Researcher: The target is DndD, a DNA sulfur modification protein from Flavobacteriaceae, or possibly one domain of it. Its binding site comprises two strand edges and the neighbouring helices and loops.

Target sequence: MKFSNIKINNFRQYYNTVNIDLTTDTDQNIVVIGGRNGYGKTNFLLSIVWCLYGEKISQIDDNFKKEIQKEKNYSSFMQQSINWTAKKENKDTFSVSIEVSEIELPDLNKLNTNSDSVIITRTFNVTSMNETLSISDTNSSMEIFDDDSDKINFINDYIIPIDAAKFVFFDAEKSLK

Starting minibinder, 63 residues: MEEIFELLYKRGTNFFLVIETDKDEEELKRRGREFFKKFAEENSKRFREFVRESASNLKLKFL

Computed backbone of the complex, before any changes:
């Protein structure tokens, strides 16, 4: 199971859609992501973990918990997360989409197509305060699950369990202190 | 820890490290190798072996 692509739309410093290719060669198992001073590498990690886990991000890292508490609660934290330029343009949504490929299912021997790739999208509307989670087939763009609990269970059972997230997503300035 | 790494390793999961730097890919590579070497020393023998195998072929990405 590999994270192959991320699209960040109007989230924090990311204006419009920023597409980030995360694909690796067969023997590449580690992606090292650099960012220039003032560009908030924490917001890149936040975008990924927020897409996967939503408001449960406070369970992953005390720094996320502290950042949420600075805004009083999760809803206020999300309301402040929309890109400032996009808000000036009367946009009221932001989203993160993650493409995940090579998904290990219980019966891998029946899997013989790129249909083992999904797109996980989380969207937040700062006006209505509504949040949605979508898991779609990459090829057809069709929703795989109708129920949010099934989507959450899929992420935990087939993608990355929330308890494992801190061992997949590292911030060099924070993770080993 | 070892149970979580076994799960992630069995799944063939790629791992992500974010580094704040405005230098070049060589600095990113050097700091990435240092980080995982240090992290591996505090963890299981299998994770140390994984890091040794992976460290020569890091994917480097600037944002």
């Amino acid at each position: 199971m590999k994270f192959s692509n991320i699209k960040i739309n109007n989230f924090r410093q990311y204006y419009n859609t920023v597409n980030i290719d995360l694909t690796t060669d067969t023997d590449q198992n580690i992606v090292v992501i650099g960012g220039r001073n003032g560009y908030g590498k924490t917001n890149f990690l936040l975008s990924i973990v927020w897409c996967l886990y939503g408001e449960k991000i406070s369970q992953i890292d005390d720094n996320f918990k502290k950042e949420i508490q600075k805004e009083k609660n999760y809803s206020s934290f999300m309301q402040q997360s929309i890109n400032w330029t996009a808000k000036k343009e009367n946009k009221d949504t932001f989203s993160v989409s993650i493409e995940v490929s090579e998904i290990e299912l219980p019966d891998l021997n029946k899997l013989n197509t790129n249909s083992d790739s999904v797109i996980i999208t989380r969207t937040f509307n700062v006006t209505s305060m509504n949040e949605t989670l979508s898991i779609s087939d990459t090829n057809s763009s069709m929703e795989i699950f109708d129920d949010d609990s099934d989507k959450i269970n899929f992420i935990n059972d087939y993608i990355i369990p929330i308890d494992a997230a801190k061992f997949v997503f590292f911030d060099a300035e924070k993770s080993l202190k | 820890m070892e149970e979580i790494f076994e799960l992630l390793y069995k799944r063939g999961t790629n791992f992500f490290l974010v580094i704040e730097t405005d230098k070049d890919e060589e600095e990113l590579k050097r700091r990435g190798r240092e980080f995982f070497k240090k992290f591996a020393e505090e963890n299981s023998k299998r994770f140390r072996e994984f890091v040794r195998e992976s460290a020569s072929n890091l994917k480097l990405k600037f944002l």

Modeller: The structures and outcomes here all come from computation, not from measurement. The binder's first strand lies between the target's strands around Val31 and Phe170, hydrogen-bonding to both backbones. Its second strand pairs with target Ile30 to Gly34, and its helices pack alongside. Each round changes the baseline, the best binder so far.

Researcher: In the binder's first helix, Leu7 touches target Pro161, while Arg11 rests on target Tyr158 and hydrogen-bonds to the backbones of Met1, Asp157 and Ile159. Does L7A/R11L weaken or strengthen binding?

Modeller: It weakens predicted binding. Ala7 has no lasting contact, and Leu11 keeps only the backbone bond to target Met1. Losing arginine's side-chain hydrogen bonds probably hurts, though the lost packing may too.

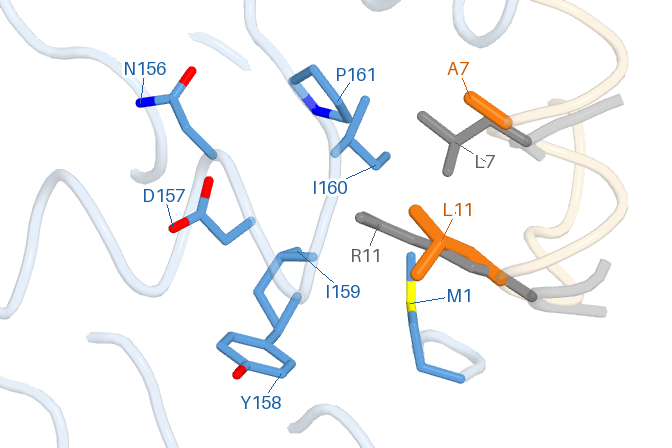
L7A/R11L near target Asp157, Ile159 and Pro161, with old side chains gray, new ones orange and target residues blue. Here and below, any dashes link polar atoms that lie close in one sampled model; some don't hold up in repeat predictions, and the text doesn't count them.

Researcher: Binder Ile4 lies against target Ala164 and Phe167. Is I4V/R11Y, which also replaces that arginine, predicted to improve on the baseline?

Modeller: No, it's a step backward. Val4 keeps the same partners. Tyr11 bonds to target Met1 and Asp157 and touches Pro161, but loses Ile159 and Tyr158. Arginine, with its several hydrogen-bond donors, seems better suited to these backbone oxygens than tyrosine or leucine.

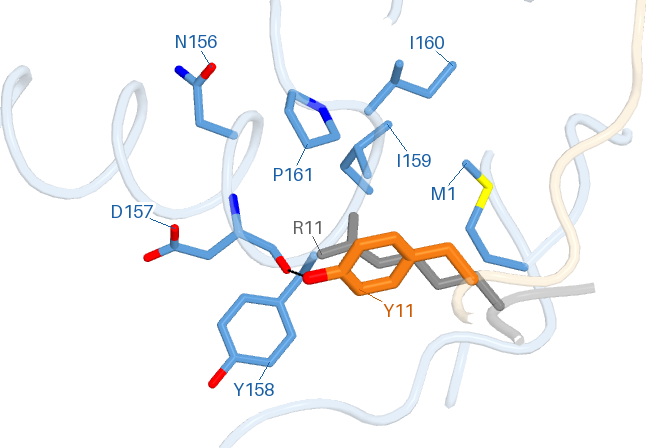
R11Y beside target Asp157, Tyr158, Ile159 and Pro161.

Researcher: In the binder's first strand, Phe16 nestles among target Phe3, Leu22, Val31 and Phe169. In its second helix, Phe39 meets target Phe170 and Leu176. What does F16E/F39L do to the interaction?

Modeller: It greatly loosens the predicted interaction. The binder cannot be placed reliably, so its new contacts are unknown. Burying glutamate's charge among hydrophobic side chains is a likely cause, although F39L may contribute.

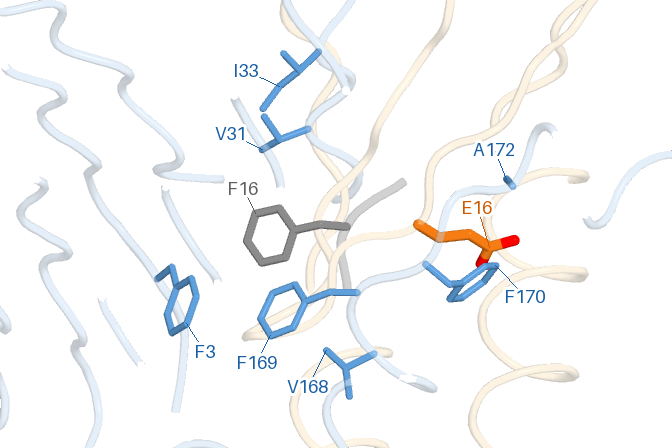
F16E with target Phe3, Val31 and Phe169.

Researcher: In that second helix, Arg31 forms a salt bridge with target Glu173, and Phe35 covers target Phe170, Ala172, Ser175 and Leu176. True or false: R31Y/F35L would outperform the baseline.

Modeller: False, it's predicted to underperform badly. Tyr31 finds no stable partner, and Leu35 reaches only target Ala172 and Leu176. The missing charge pair and reduced packing could both matter.

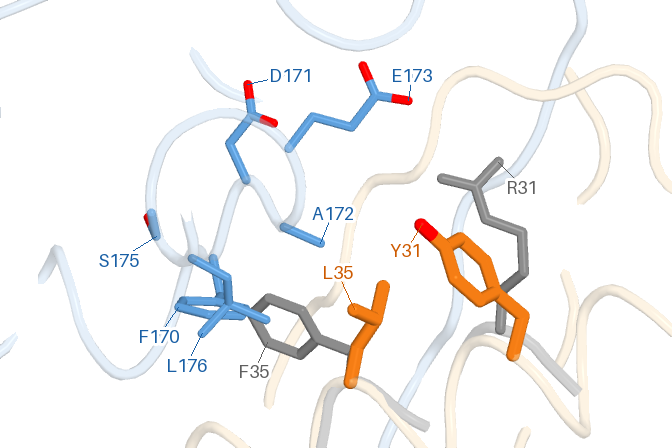
R31Y/F35L near target Phe170, Glu173 and Leu176.

Researcher: Binder Ile19, in the first strand, touches target Val32. Binder Lys59, in the second, bonds to target Thr23's backbone and lies along Thr24 and Val31. Does I19W/K59I weaken or strengthen binding?

Modeller: It sharply weakens predicted binding. Both positions keep their strand pairing, but Trp19 trades target Val32 for Ala172, and Ile59 loses the bond to target Thr23. Binder Arg31's salt bridge also disappears. Tryptophan's bulk may disturb its neighbours, while isoleucine's side chain cannot hydrogen-bond.

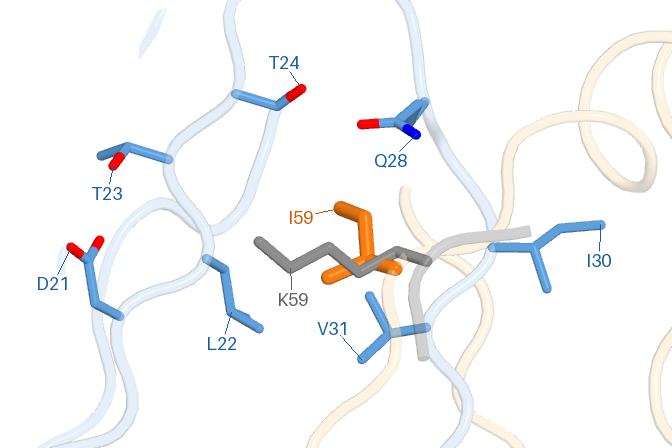
K59I beside target Thr23, Gln28 and Val31.

Researcher: Binder Val18 points from the first strand toward target Lys41, Phe44 and Leu45. Phe50, in the binder's third helix, rests on target Asn29 and Ile30. Is V18A/F50S an improvement?

Modeller: No, it's a predicted step backward. Ala18 no longer reaches target Phe44, and Ser50 only grazes target Asn29. Both smaller side chains probably leave hydrophobic surface uncovered.

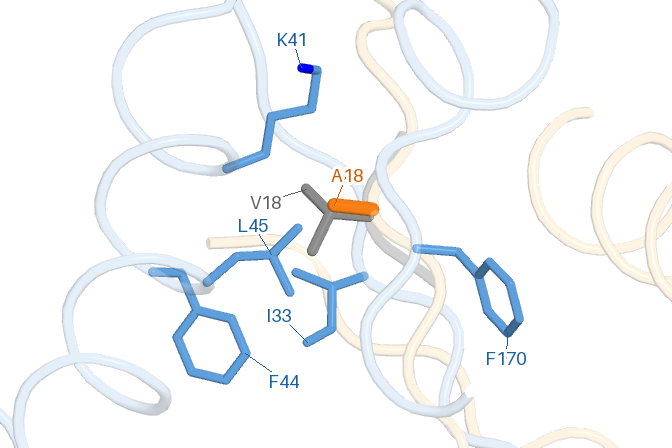
V18A facing target Lys41, Phe44 and Leu45.

Researcher: Say what I4V/I19V does. It shortens the binder isoleucine on target Ala164 and Phe167, and the one on target Val32.

Modeller: Nothing notable; the predicted interaction holds, and the baseline stays. Val4 keeps its contacts, while Val19 loses target Val32 but retains the strand pairing, suggesting that this side-chain contact is dispensable. The tie also points toward R11Y as the trouble in I4V/R11Y.

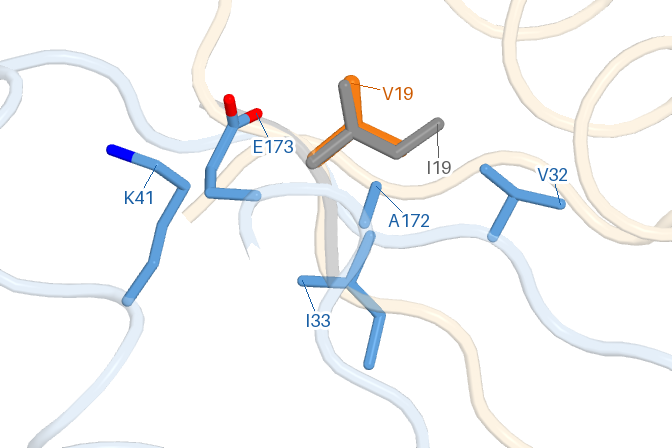
I19V near target Val32 and Ile33.

Researcher: I4F/K10E changes Ile4 again, along with binder Lys10, which only brushes target Glu104. True or false: it would outperform the baseline.

Modeller: False, the two are predicted to tie, so neither substitution is kept. Phe4 adds target Asp163 to its partners, and Glu10 makes no persistent contact. Position 4 appears to accept extra bulk without rewarding it.

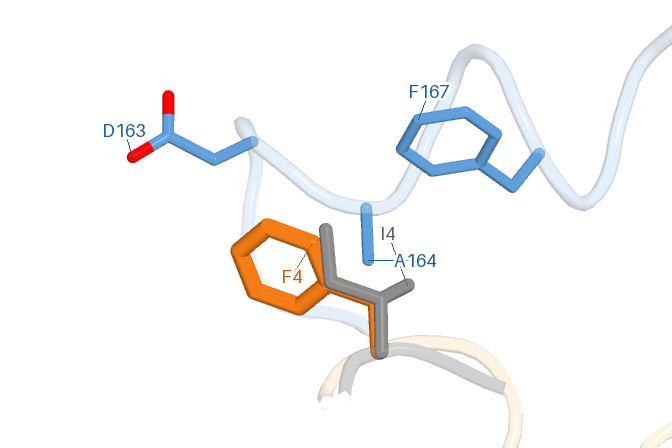
I4F against target Asp163, Ala164 and Phe167.

Researcher: Thr13, in the binder loop before the first strand, sits among target Met1, Ile160 and Val168. Binder Phe39 touches target Phe170 and Leu176. Does T13V/F39M weaken or strengthen binding?

Modeller: It strengthens predicted binding, and both substitutions enter the baseline. Val13 keeps the same neighbours, while Met39 touches only target Phe170. Swapping threonine's hydroxyl for a methyl plausibly suits that nonpolar pocket, but methionine's share can't be separated out.

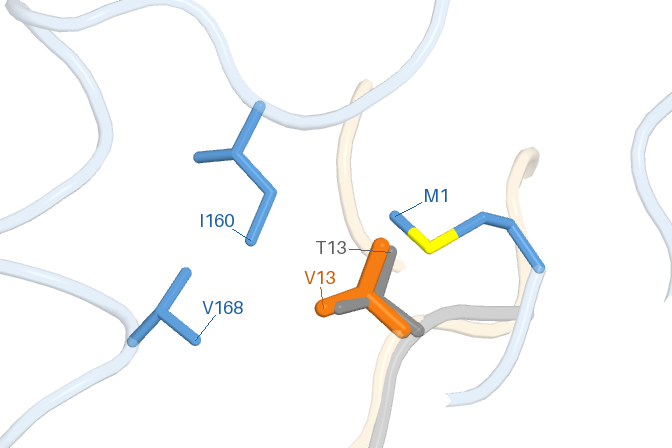
T13V among target Met1, Ile160 and Val168.

Researcher: Lys38, in the binder's second helix, has no regular target contact, while Lys59 bonds to target Thr23. Is K38M/K59Q predicted to be an improvement?

Modeller: No, a step backward. Met38 gains target Leu176, and Gln59 bonds to the backbone of target Leu22 instead of Thr23. The shorter, neutral glutamine may be a poor stand-in for lysine at this loop.

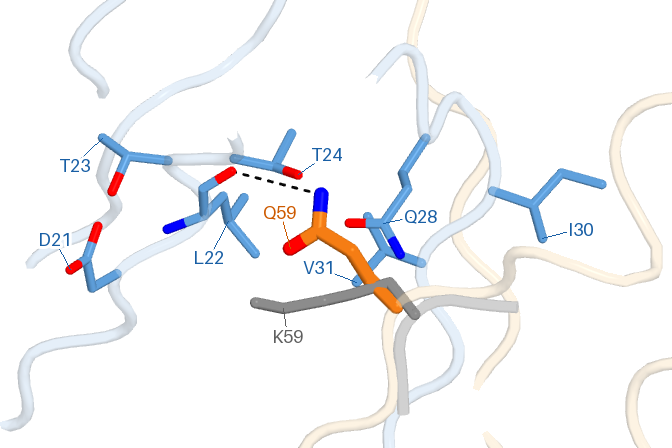
K59Q beside target Leu22, Thr23 and Gln28.

Researcher: K59N/F62T replaces the same lysine and its strand neighbour Phe62, which lies over target Gly34. What happens to the interaction?

Modeller: It's predicted to loosen greatly. Asn59 also switches to target Leu22, and Thr62 scarcely reaches target Gly34. Isoleucine, glutamine and asparagine all forfeit the bond to target Thr23, suggesting that it matters, though each comes with another substitution.

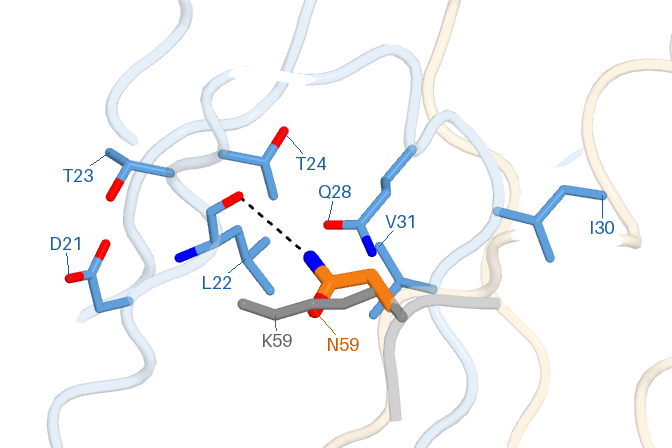
K59N near target Leu22, Thr23 and Val31.

Researcher: Binder Ile4 still meets target Ala164 and Phe167, and binder Phe50 rests on target Asn29. True or false: I4L/F50R would outperform the baseline.

Modeller: False, it's expected to fall far short. Leu4 keeps those partners, but Arg50 has no stable hold on the target. Since position 4 tolerates other hydrophobic residues, losing the Phe50 ring is the likelier cause, consistent with the F50S round.

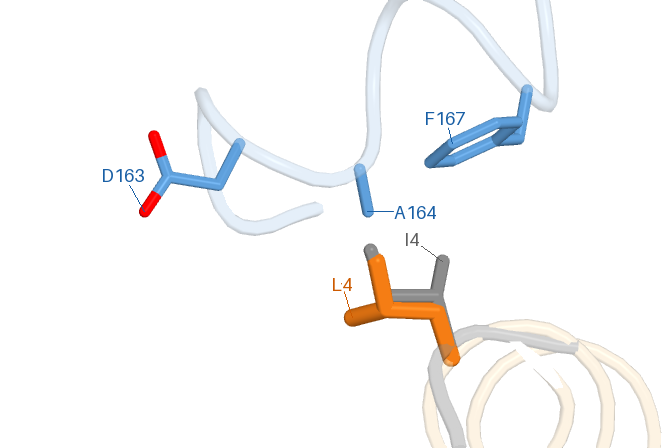
I4L against target Ala164 and Phe167.

Researcher: The binder's loop residue Asn14 hydrogen-bonds to target Lys2 and touches Asn29. Binder Val18 now leans on target Leu45. Does N14V/V18L weaken or strengthen binding?

Modeller: It strengthens modelled binding, and both are carried forward. Val14 touches the same residues without the hydrogen bond, and Leu18 reaches target Lys41 as well as Leu45. Leucine may fill the space beside that helix better, which fits the setback with alanine, but neither substitution appears alone.

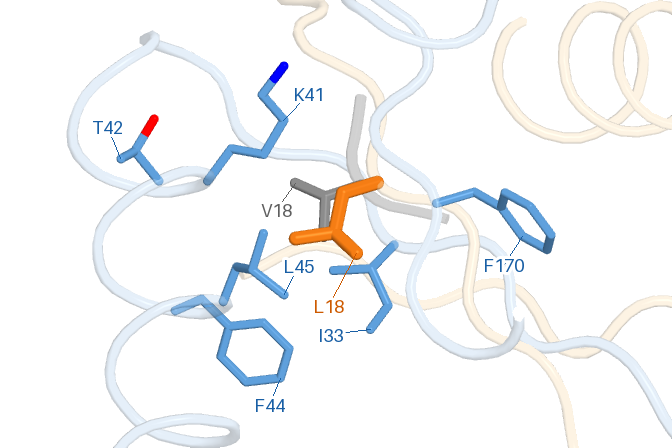
V18L facing target Lys41, Phe44 and Leu45.

Researcher: Phe36, in the binder's second helix, spans target Ile30 and Phe170. Leu60, in its second strand, touches target Val32. Is F36Y/L60M an improvement?

Modeller: No, it's a large predicted step backward. Tyr36 loses target Phe170, while Met60 stays on target Val32. A hydroxyl may be unwelcome in this hydrophobic cluster, though the modest contact changes don't explain so large a drop.

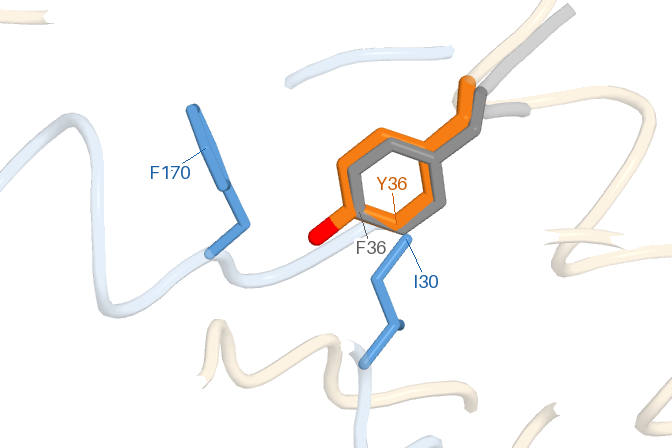
F36Y with target Ile30 and Phe170.

Researcher: Binder Phe16 now contacts target Phe3, Leu22, Val31, Ile33 and Phe169. Binder Leu58, just before the second strand, covers target Ile30 and Val32. Say what F16I/L58F does.

Modeller: It tightens the predicted interaction and becomes the baseline. Ile16 keeps its backbone bonds but packs against only target Ile33 and Phe169. Phe58 retains leucine's partners and adds a bond from its backbone to target Gln28, while binder Leu18 gains target Phe44. Isoleucine's preference for strands or the broader ring at 58 might help; the contacts don't settle which.

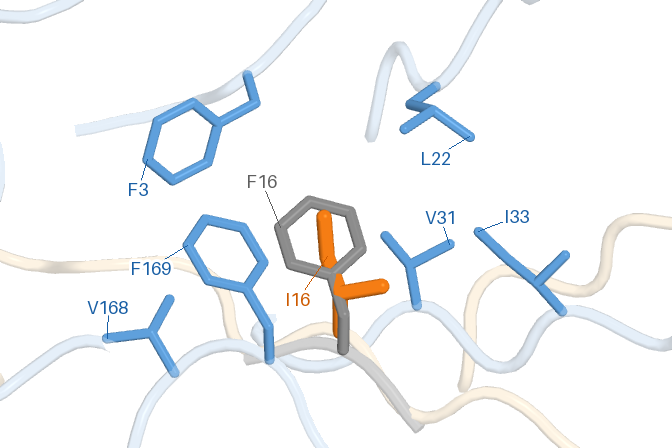
F16I among target Phe3, Leu22, Ile33 and Phe169.

Researcher: Leu17, in the binder's first strand, touches target Phe170 and Ala172. Lys61, in its second, pairs through its backbone with target Val32 and Gly34. True or false: L17A/K61A would outperform the baseline.

Modeller: False, it's predicted to underperform. Both alanines keep the backbone bonds, but Ala17 loses the side-chain packing. That loss is the likelier cause, though K61A may contribute.

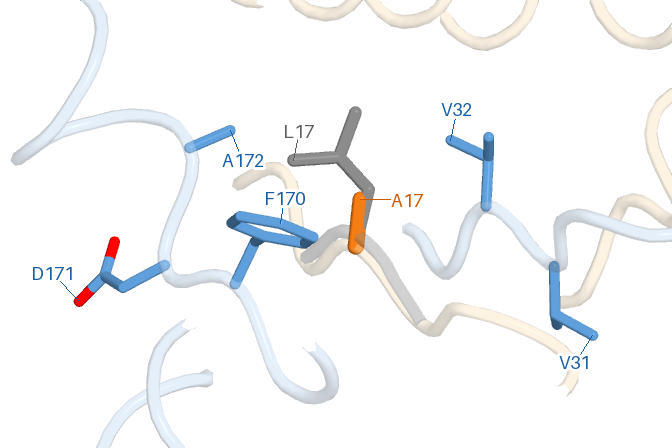
L17A near target Phe170 and Ala172.

Researcher: Which design is best overall?

Modeller: The one carrying T13V/N14V/F16I/V18L/F39M/L58F. It's predicted to bind far better than the starting design, with a confidently modelled interface.

Final sequence: MEEIFELLYKRGVVFILLIETDKDEEELKRRGREFFKKMAEENSKRFREFVRESASNFKLKFL

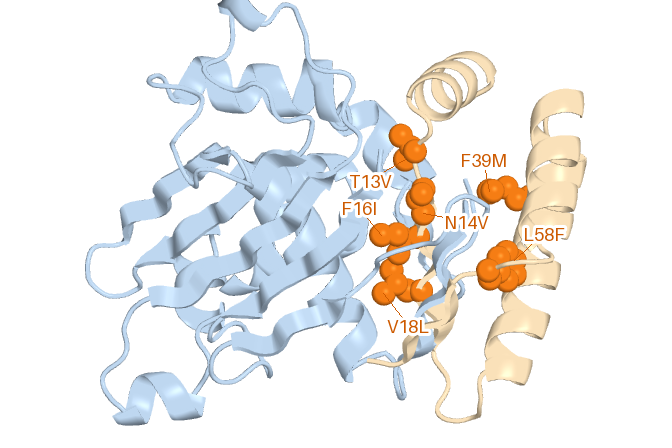
The whole final complex, with the target pale blue, the binder pale orange and side chains that differ from the start as orange spheres.

Researcher: So what does this target want from a binder?

Modeller: The predictions favor backbone pairing through binder positions 15 to 21 and 59 to 63, supported by hydrophobic side chains. In the binder, that means valines at 13 and 14, isoleucine at 16, leucines at 17 and 18, methionine at 39, and phenylalanines at 35, 36, 50, 58 and 62. They also favor long, positive side chains at particular spots: binder Arg11 for the backbone of target Asp157 and Ile159, binder Arg31 for target Glu173, and binder Lys59 for target Thr23. Binder position 4 accepts valine or phenylalanine, and 19 accepts valine.

Because the substitutions come in pairs, these individual preferences are inferences. With that caution, the predictions argue against a charge at 16, tryptophan at 19, tyrosine at 36, alanine at 17 or 18, and giving up either those positive side chains or the rings at 35, 50 and 62.